A binder for this site on NADH-quinone oxidoreductase subunit C from Candidatus Micrarchaeota faces a mixed surface. Oily side chains lie among acidic and basic ones across a helix, a strand and the N-terminal loop, and covering the former risks cutting the latter off from water.

Target sequence: MEAPAKPEVIRDMAEKLKDTHRLMAISGIDEGGSITLCYHFWSISSNEIMNLRVKLGKSNIRTISDIIPNALYYEREIHDLLGVEFGGAKLHPLLVPKGYKKYPLRKALEGKKLSP

Starting minibinder, 77 residues: GRVHQEPLDEREVTLEEARRLAIERMRRRPGWRILKVDAFTARDESGEPKYVVTMITAERDGRRETFLHFFDLRPEQ

In silico complex, binder last:
């Protein structure tokens, strides 16, 4: 039975892995009082997956998106799905009201193109 | 490859001690041949070095797996 790592180690793990692994996904599960995250790293040289499990005591953890930029997309998904706060992340809503951005943007472009 | 994560060993260690202890623990696992050992410090949320992490890549029956061991870092003297 595997023991999850403390959330405090995540940034130094990311620094250690950033040049040798690619972050493929972050998944999470609510285990009845705490959330466990799993960072799925792919070793570039060995073509192997490294699954790092981290148990959150509170629903927060430091971001690693400043170390591994594509982590931001996975962190946003976890935030939206499970309510985990990623400290230091530059988060903006993934959910944009449908219709408003599309239609205003298309009307603005069409106004410039078609407008008198 | 599978990753094996061991519980935090609250023993306070230096990097060299963590490497030795992690290697000793790998020797207790029959059939694993150690290929690589890395050790590094990890900081808490305040930025203070607090833990040591070891990463051991080992092979058994043609499969490579990673073993993680965690320790408390011995305060600097």
């Amino acid at each position: 039975m595997e023991a999850p790592a403390k959330p405090e180690v995540i940034r130094d793990m990311a620094e250690k892995l950033k040049d040798t692994h690619r972050l493929m996904a972050i998944s999470g599960i609510d285990e009845g009082g705490s959330i466990t995250l799993c960072y799925h790293f792919w070793s570039i040289s060995s073509n192997e997956i490294m699954n790092l499990r981290v148990k959150l005591g509170k629903s927060n953890i430091r971001t690693i998106s400043d170390i591994i930029p594509n982590a931001l997309y996975y962190e946003r998904e976890i935030h939206d799905l499970l309510g985990v706060e990623f400290g230091g992340a530059k988060l903006h809503p993934l959910l944009v009201p449908k219709g408003y951005k599309k239609y205003p943007l298309r009307k603005a472009l069409e106004g410039k193109k078609l407008s008198p | 490859g599978r990753v094996h994560q061991e519980p935090l060993d609250e023993r306070e260690v230096t990097l060299e001690e963590a490497r030795r202890l992690a290697i000793e623990r790998m020797r207790r696992r029959p059939g694993w041949r150690i290929l690589k050992v890395d050790a590094f410090t990890a900081r808490d949320e305040s930025g203070e070095p607090k833990y040591v992490v070891t990463m051991i890549t080992a092979e058994r029956d043609g499969r490579r797996e990673t073993f993680l061991h965690f320790f408390d870092l011995r305060p600097e003297q």

All structures and binding outcomes here are predictions from computer models, with no measurement behind them. Each candidate is compared with the parent sequence, meaning the best design so far, and its replacements are carried forward only where stated.

## Candidate 1

Problem: What does p.Phe40Met/p.Glu65Tyr, in the binder's first and third strands, do?

Solution: Predicted binding is far weaker. In the parent sequence, Phe40 lies against target Asp12, Met13 and Lys16, while Glu65 only grazes target Glu48. The candidate cannot be placed reliably on the target, and this pair alone cannot show which replacement is responsible.

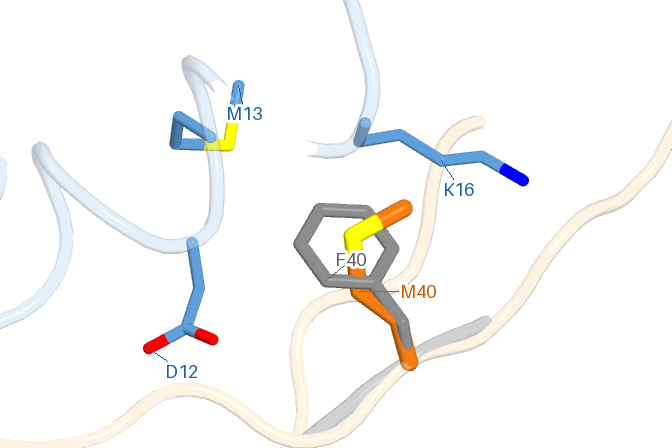
Here p.Phe40Met is overlaid on the parent's pose, with the old side chain gray, the new one orange, and target Asp12, Met13 and Lys16 blue. Only one of the repeated predictions is pictured each time, with dashes for its possible hydrogen bonds; the discussion ignores those that don't recur across predictions.

## Candidate 2

Problem: How does p.Phe40Met fare by itself?

Solution: It is predicted to impair binding severely, leaving no dependable bound arrangement. This replacement is enough to account for the previous result. In this sequence, a flexible thioether apparently cannot stand in for the broad, rigid ring against the target helix.

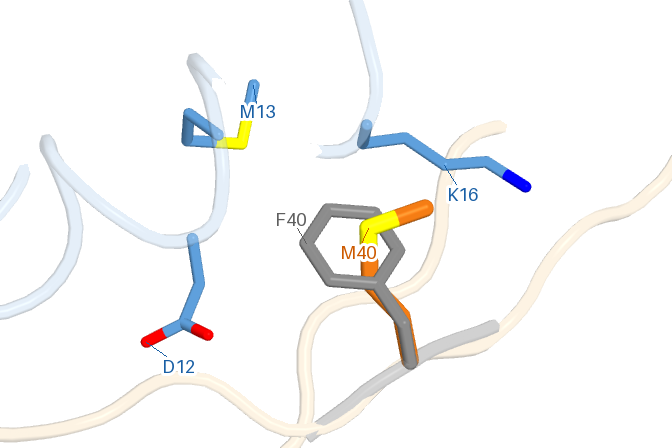
The single p.Phe40Met replacement is overlaid beside target Asp12, Met13 and Lys16.

## Candidate 3

Problem: What follows from p.Ala18Gly in the binder's helix?

Solution: The replacement is predicted to be neutral. Neither residue makes lasting contact with the target, which may explain why the methyl group is dispensable. Binder Phe40 loses its packing against target Asp12 at no evident cost, and the parent sequence stays.

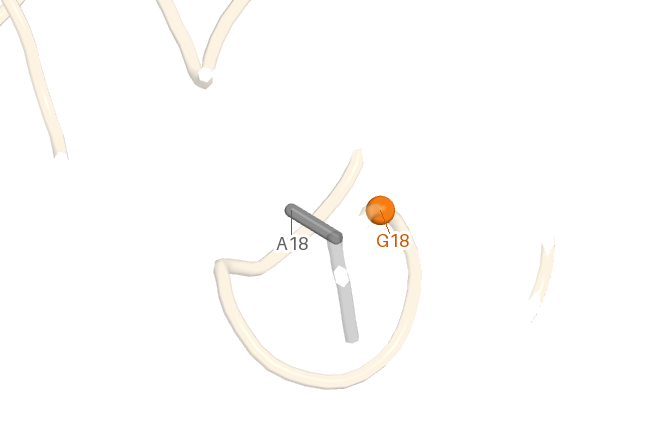
The p.Ala18Gly site has no target residue near enough to draw.

## Candidate 4

Problem: How does p.His4Tyr/p.Phe40Gln, in the opening loop and first strand, affect the design?

Solution: The pair is predicted to be highly deleterious, and its placement is uncertain. Binder His4 only brushes target Glu2, so suspicion falls on putting a polar amide where Phe40 covers target Met13. Neither replacement is tested alone, however.

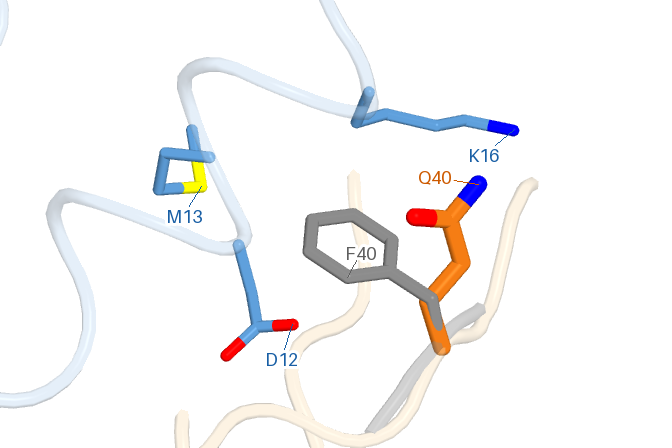
An overlay shows p.Phe40Gln with target Asp12, Met13 and Lys16.

## Candidate 5

Problem: What happens with p.Pro7Ile/p.Arg43Tyr, also in the opening loop and first strand?

Solution: Predicted binding is much weaker, with no trustworthy pose. In the parent sequence, Pro7 touches target Ala3, and Arg43 holds target Asp12 through a salt bridge and a backbone hydrogen bond. Tyrosine cannot supply the positive charge, a plausible cost, though losing proline's rigidity may also matter.

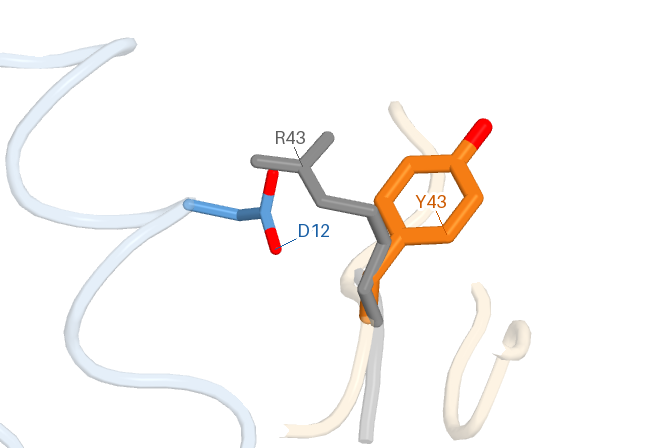
The p.Arg43Tyr replacement is overlaid next to target Asp12.

## Candidate 6

Problem: What is the effect of p.Met55Ala in the second strand?

Solution: It is predicted to be very harmful. Binder Met55 reaches target Leu17, whereas the alanine candidate has no reliable placement. A methyl group is probably too short to fill the same hydrophobic space.

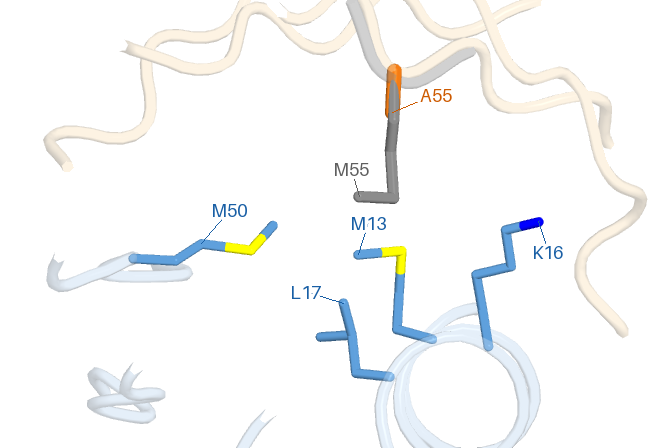
An overlay places p.Met55Ala among target Met13, Lys16, Leu17 and Met50.

## Candidate 7

Problem: How do the first and second strands respond to p.Phe40Val/p.Val53Pro?

Solution: Together these are predicted to impair binding greatly, and no clear pose emerges. Valine has less reach than Phe40 toward the target helix. Binder Val53 hardly meets target Met13, but proline removes a backbone hydrogen-bond donor and could distort the sheet, so either replacement might be responsible.

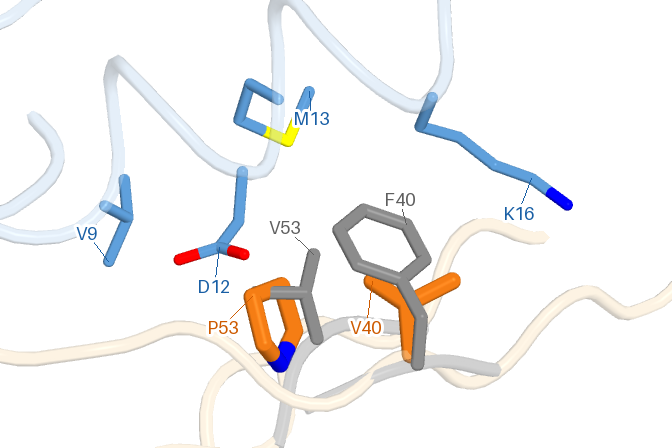
Both parts of p.Phe40Val/p.Val53Pro are overlaid near target Val9, Asp12, Met13 and Lys16.

## Candidate 8

Problem: What does adding a hydroxyl through p.Phe70Tyr do in the third strand?

Solution: It is predicted to be harmless, but brings no gain and is not kept. Tyr70 retains the contact with target Ala5 and adds target Val9, where binder Val53 also takes over from binder Tyr51. Binder Gln5 loses a hydrogen bond to the backbone of target Ala3, so gains and losses seem to cancel.

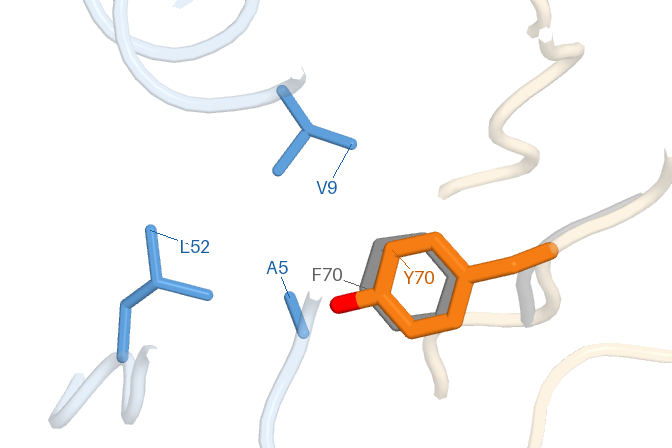
Target Ala5, Val9 and Leu52 are shown around p.Phe70Tyr.

## Candidate 9

Problem: Where does p.His4Lys/p.Phe70Trp, in the opening loop and third strand, lead?

Solution: Predicted binding is weaker. Lys4 forms a backbone hydrogen bond with target Met1, and Trp70 reaches target Leu52 as well as Ala5. However, binder Val3 leaves target Met50, and binder Gln5 loses its Leu52 contact and a hydrogen bond to target Ala3. The larger ring may displace the loop, or Lys4 may reposition it.

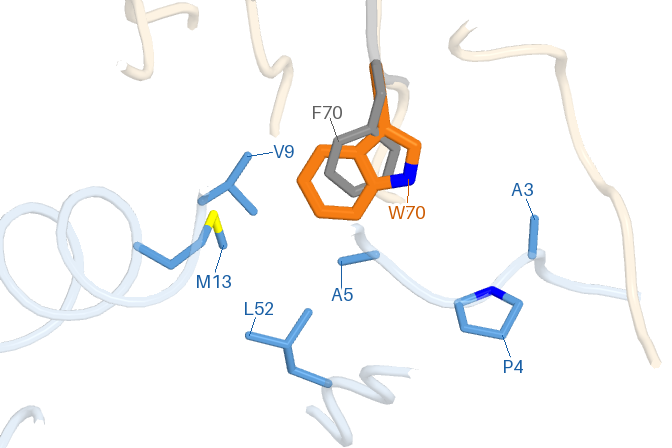
The view of p.Phe70Trp includes target Ala3, Ala5, Val9 and Leu52.

## Candidate 10

Problem: What comes of p.Phe40Val/p.Leu68Phe, in the first and third strands?

Solution: The combination is predicted to be strongly deleterious, with no credible pose. In the parent sequence, Leu68 touches target Met50 and shares target Met13 with Phe40. A ring at position 68 evidently does not make up for the one removed at 40, and might itself crowd the site.

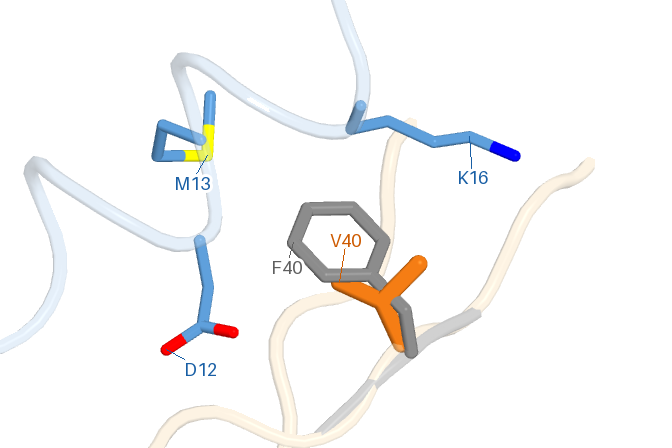
Target Asp12, Met13 and Lys16 accompany an overlay of p.Phe40Val.

## Candidate 11

Problem: How does the third-strand replacement p.Glu65Tyr fare by itself?

Solution: It is predicted to improve binding, and this candidate becomes the parent sequence. Where Glu65 only grazes target Glu48, Tyr65 rests against target Ile49. The benefit plausibly comes from covering a hydrophobic side chain while removing a negative charge near another.

Other contacts shift too. Binder Arg29 gains a salt bridge to target Glu2, and binder Val53 and Met55 settle against target Met13 and Lys16, respectively. Binder Val3, Gln5 and Asp38 give up their respective packing against target Met50, Leu52 and Lys16.

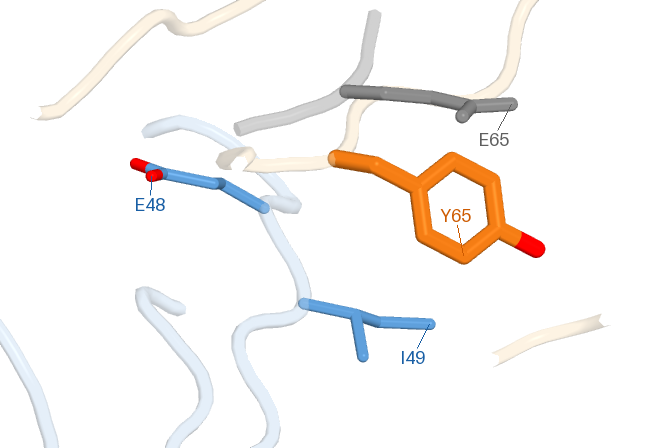
The p.Glu65Tyr replacement appears with target Glu48 and Ile49.

## Candidate 12

Problem: With Tyr65 in place, what does p.Phe40Leu do?

Solution: Predicted binding is far weaker. Binder Phe40 covers target Met13 and Lys16 in the parent sequence, while the leucine candidate finds no convincing position. Since leucine is also oily, shape or reach seems to matter here beyond hydrophobicity.

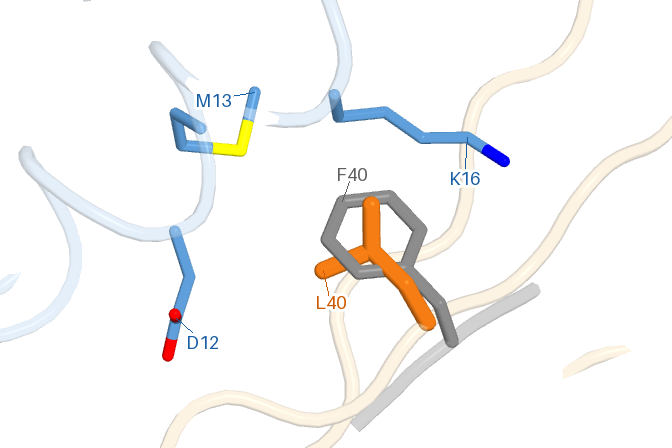
An overlay sets p.Phe40Leu beside target Asp12, Met13 and Lys16.

## Candidate 13

Problem: What results from p.Leu68Tyr/p.Phe70Leu, which moves an aromatic ring along the third strand?

Solution: The exchange is predicted to be neutral and is not carried forward. Tyr68 keeps target Met50 and Leu52, trades Met13 for Glu2, and hydrogen-bonds to the backbone of target Arg53. Leu70 touches target Lys6 instead of Ala5 and Leu52. New polar contacts, including one from binder Arg64 to the backbone of target Ser46, may offset the lost hydrophobic packing.

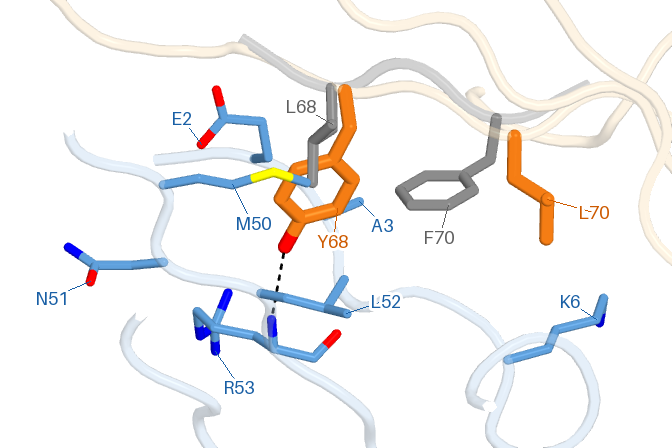
The view of p.Leu68Tyr/p.Phe70Leu includes target Glu2, Lys6, Met50, Leu52 and Arg53.

## Candidate 14

Problem: How do the loop replacements p.Pro7Leu/p.Arg29Lys turn out?

Solution: They are predicted to be very harmful, leaving the pose unresolved. Binder Pro7 has no persistent target contact in this parent sequence, but may shape its loop. Lysine keeps the charge with which Arg29 pairs with target Glu2, yet is shorter and offers fewer hydrogen bonds. Either effect could contribute.

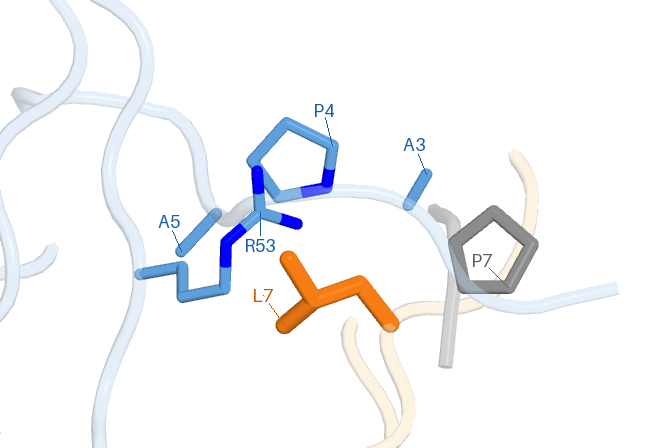
Target Ala3, Pro4, Ala5 and Arg53 are drawn near p.Pro7Leu.

## Candidate 15

Problem: What does p.Phe70Met do in the third strand?

Solution: It is predicted to impair binding sharply. Met70 keeps target Ala5 but exchanges Leu52 for Val9, and the salt bridge between binder Arg29 and target Glu2 disappears. That loss may matter, since Leu70 also leaves Leu52 yet is tolerated alongside Tyr68.

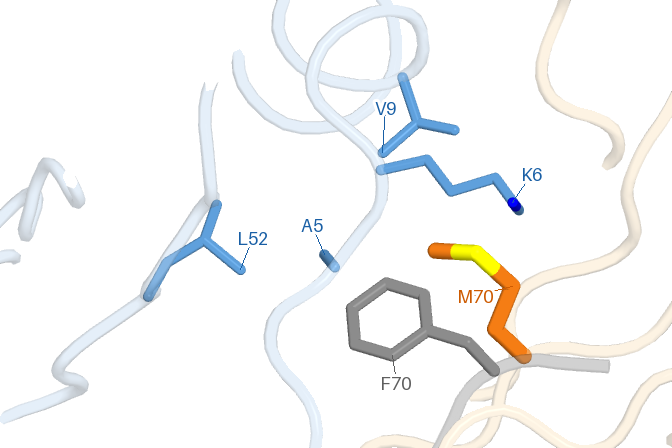
The p.Phe70Met replacement is shown with target Ala5, Lys6, Val9 and Leu52.

## Candidate 16

Problem: What happens with p.Leu8Glu/p.Phe40Met, in the opening loop and first strand?

Solution: Predicted binding is stronger, and both replacements enter the parent sequence. Met40 lies against target Asp12 as well as the Met13 and Lys16 covered by Phe40. Binder Arg64 gains a hydrogen bond to the backbone of target Ser46, while binder Ala42 leaves Asp12 and binder Thr57 loses its hydrogen bond to target Glu48.

Only Glu8 distinguishes this sequence from candidate 1, so it appears to make Met40 workable. The contacts do not explain how, because neither leucine nor glutamate at binder position 8 steadily touches the target.

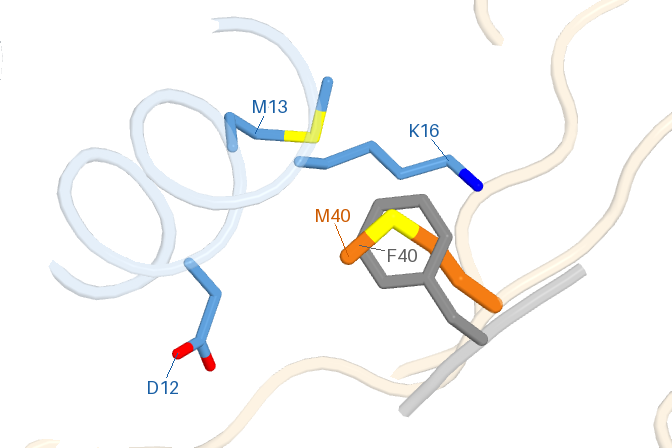
Target Asp12, Met13 and Lys16 are drawn around p.Phe40Met.

## Candidate 17

Problem: How does p.Met40His, which puts a ring at this position again, fare?

Solution: It is predicted to be highly deleterious, and the binder's placement becomes uncertain. Met40 covers target Met13 and packs beside Asp12 and Lys16, a role for which the polar imidazole is probably ill suited.

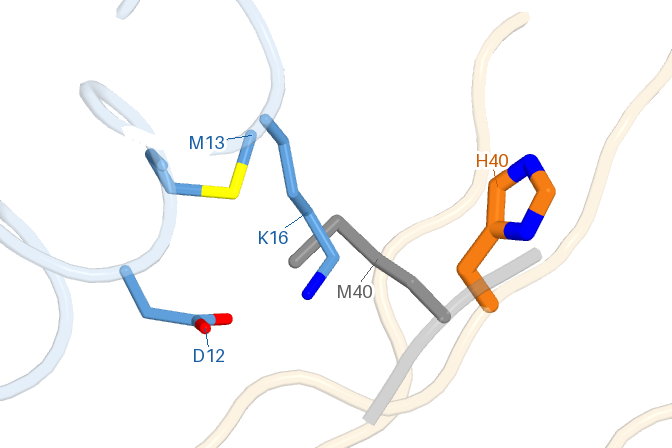
The p.Met40His replacement appears beside target Asp12, Met13 and Lys16.

## Candidate 18

Problem: What follows from p.Asp44Asn/p.Tyr51Asp, in a loop and the second strand?

Solution: Predicted binding is much weaker, without a reliable pose. Binder Asp44 only skims target Glu8, whereas Tyr51 lies against target Lys6, Glu8 and Val9 and hydrogen-bonds to that glutamate. Swapping the ring for a short acid near another acid is the likelier cause, though it is not isolated.

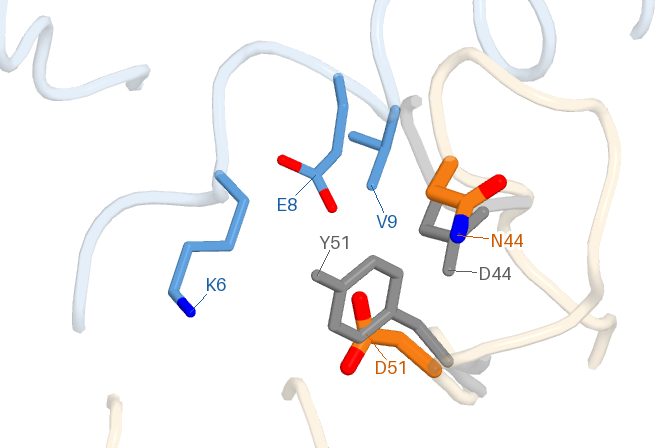
An overlay shows p.Asp44Asn/p.Tyr51Asp with target Lys6, Glu8 and Val9.

## Candidate 19

Problem: What is the effect of p.Arg29Lys/p.Asp44Arg, both in loops?

Solution: The pair is predicted to be very harmful. Arg44 might seem a good partner for target Glu8, but no dependable pose supports that idea. As in candidate 14, lysine replaces the arginine that bridges to target Glu2, which suggests, without proving, that Arg29 supplies more than charge.

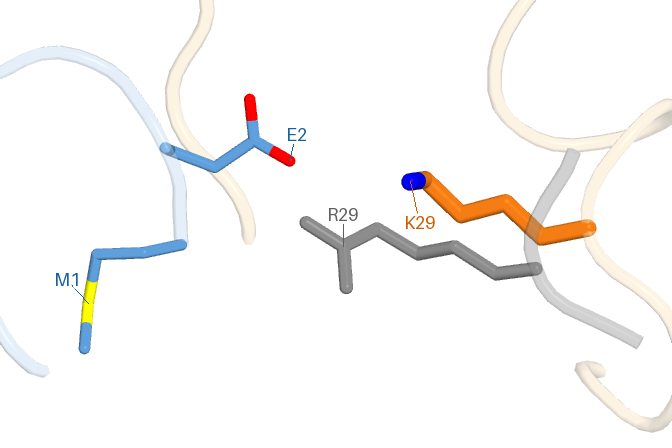
The p.Arg29Lys replacement is overlaid near target Met1 and Glu2.

## What the predictions favor

The best design is candidate 16, carrying p.Leu8Glu/p.Phe40Met/p.Glu65Tyr. Its predicted binding is far stronger than the starting design's, and its interface is modelled with confidence.

Final sequence: GRVHQEPEDEREVTLEEARRLAIERMRRRPGWRILKVDAMTARDESGEPKYVVTMITAERDGRRYTFLHFFDLRPEQ

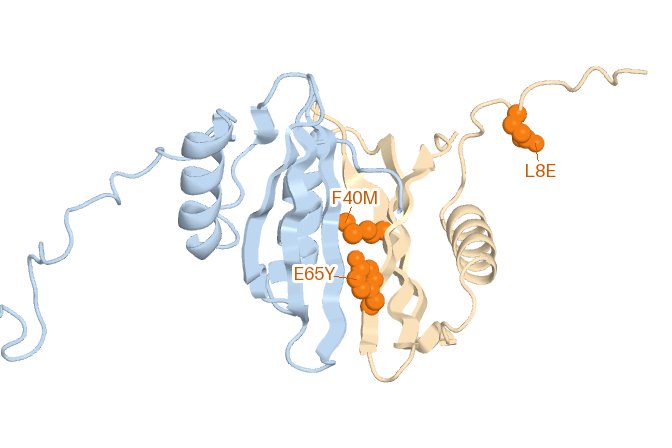
The final complex shows the target in pale blue and the binder in pale orange, with side chains that differ from the start as orange spheres.

Against the target helix, the predictions favor nonpolar side chains with sufficient reach: methionine at binder position 55, and at position 40 either phenylalanine or, when binder Glu8 accompanies it, methionine. Binder Tyr51 adds both packing and a hydrogen bond to target Glu8.

Along the target strand, where binder Arg64 and Thr66 pair with the backbone of target Ile49, they favor tyrosine over glutamate at position 65. Binder Leu68 and Phe70 cover the neighboring hydrophobic patch, with Tyr70 or the Tyr68/Leu70 pair tolerated where tried. They also favor keeping binder Arg29 and Arg43 opposite target Glu2 and Asp12, although those arginines are only ever replaced in pairs with other positions.

The clearest things to avoid are leucine or histidine at 40, Met40 without binder Glu8, alanine at 55 and methionine at 70. With less certainty, the predictions also count against valine or glutamine at 40, an acid at 51 and proline within the second strand.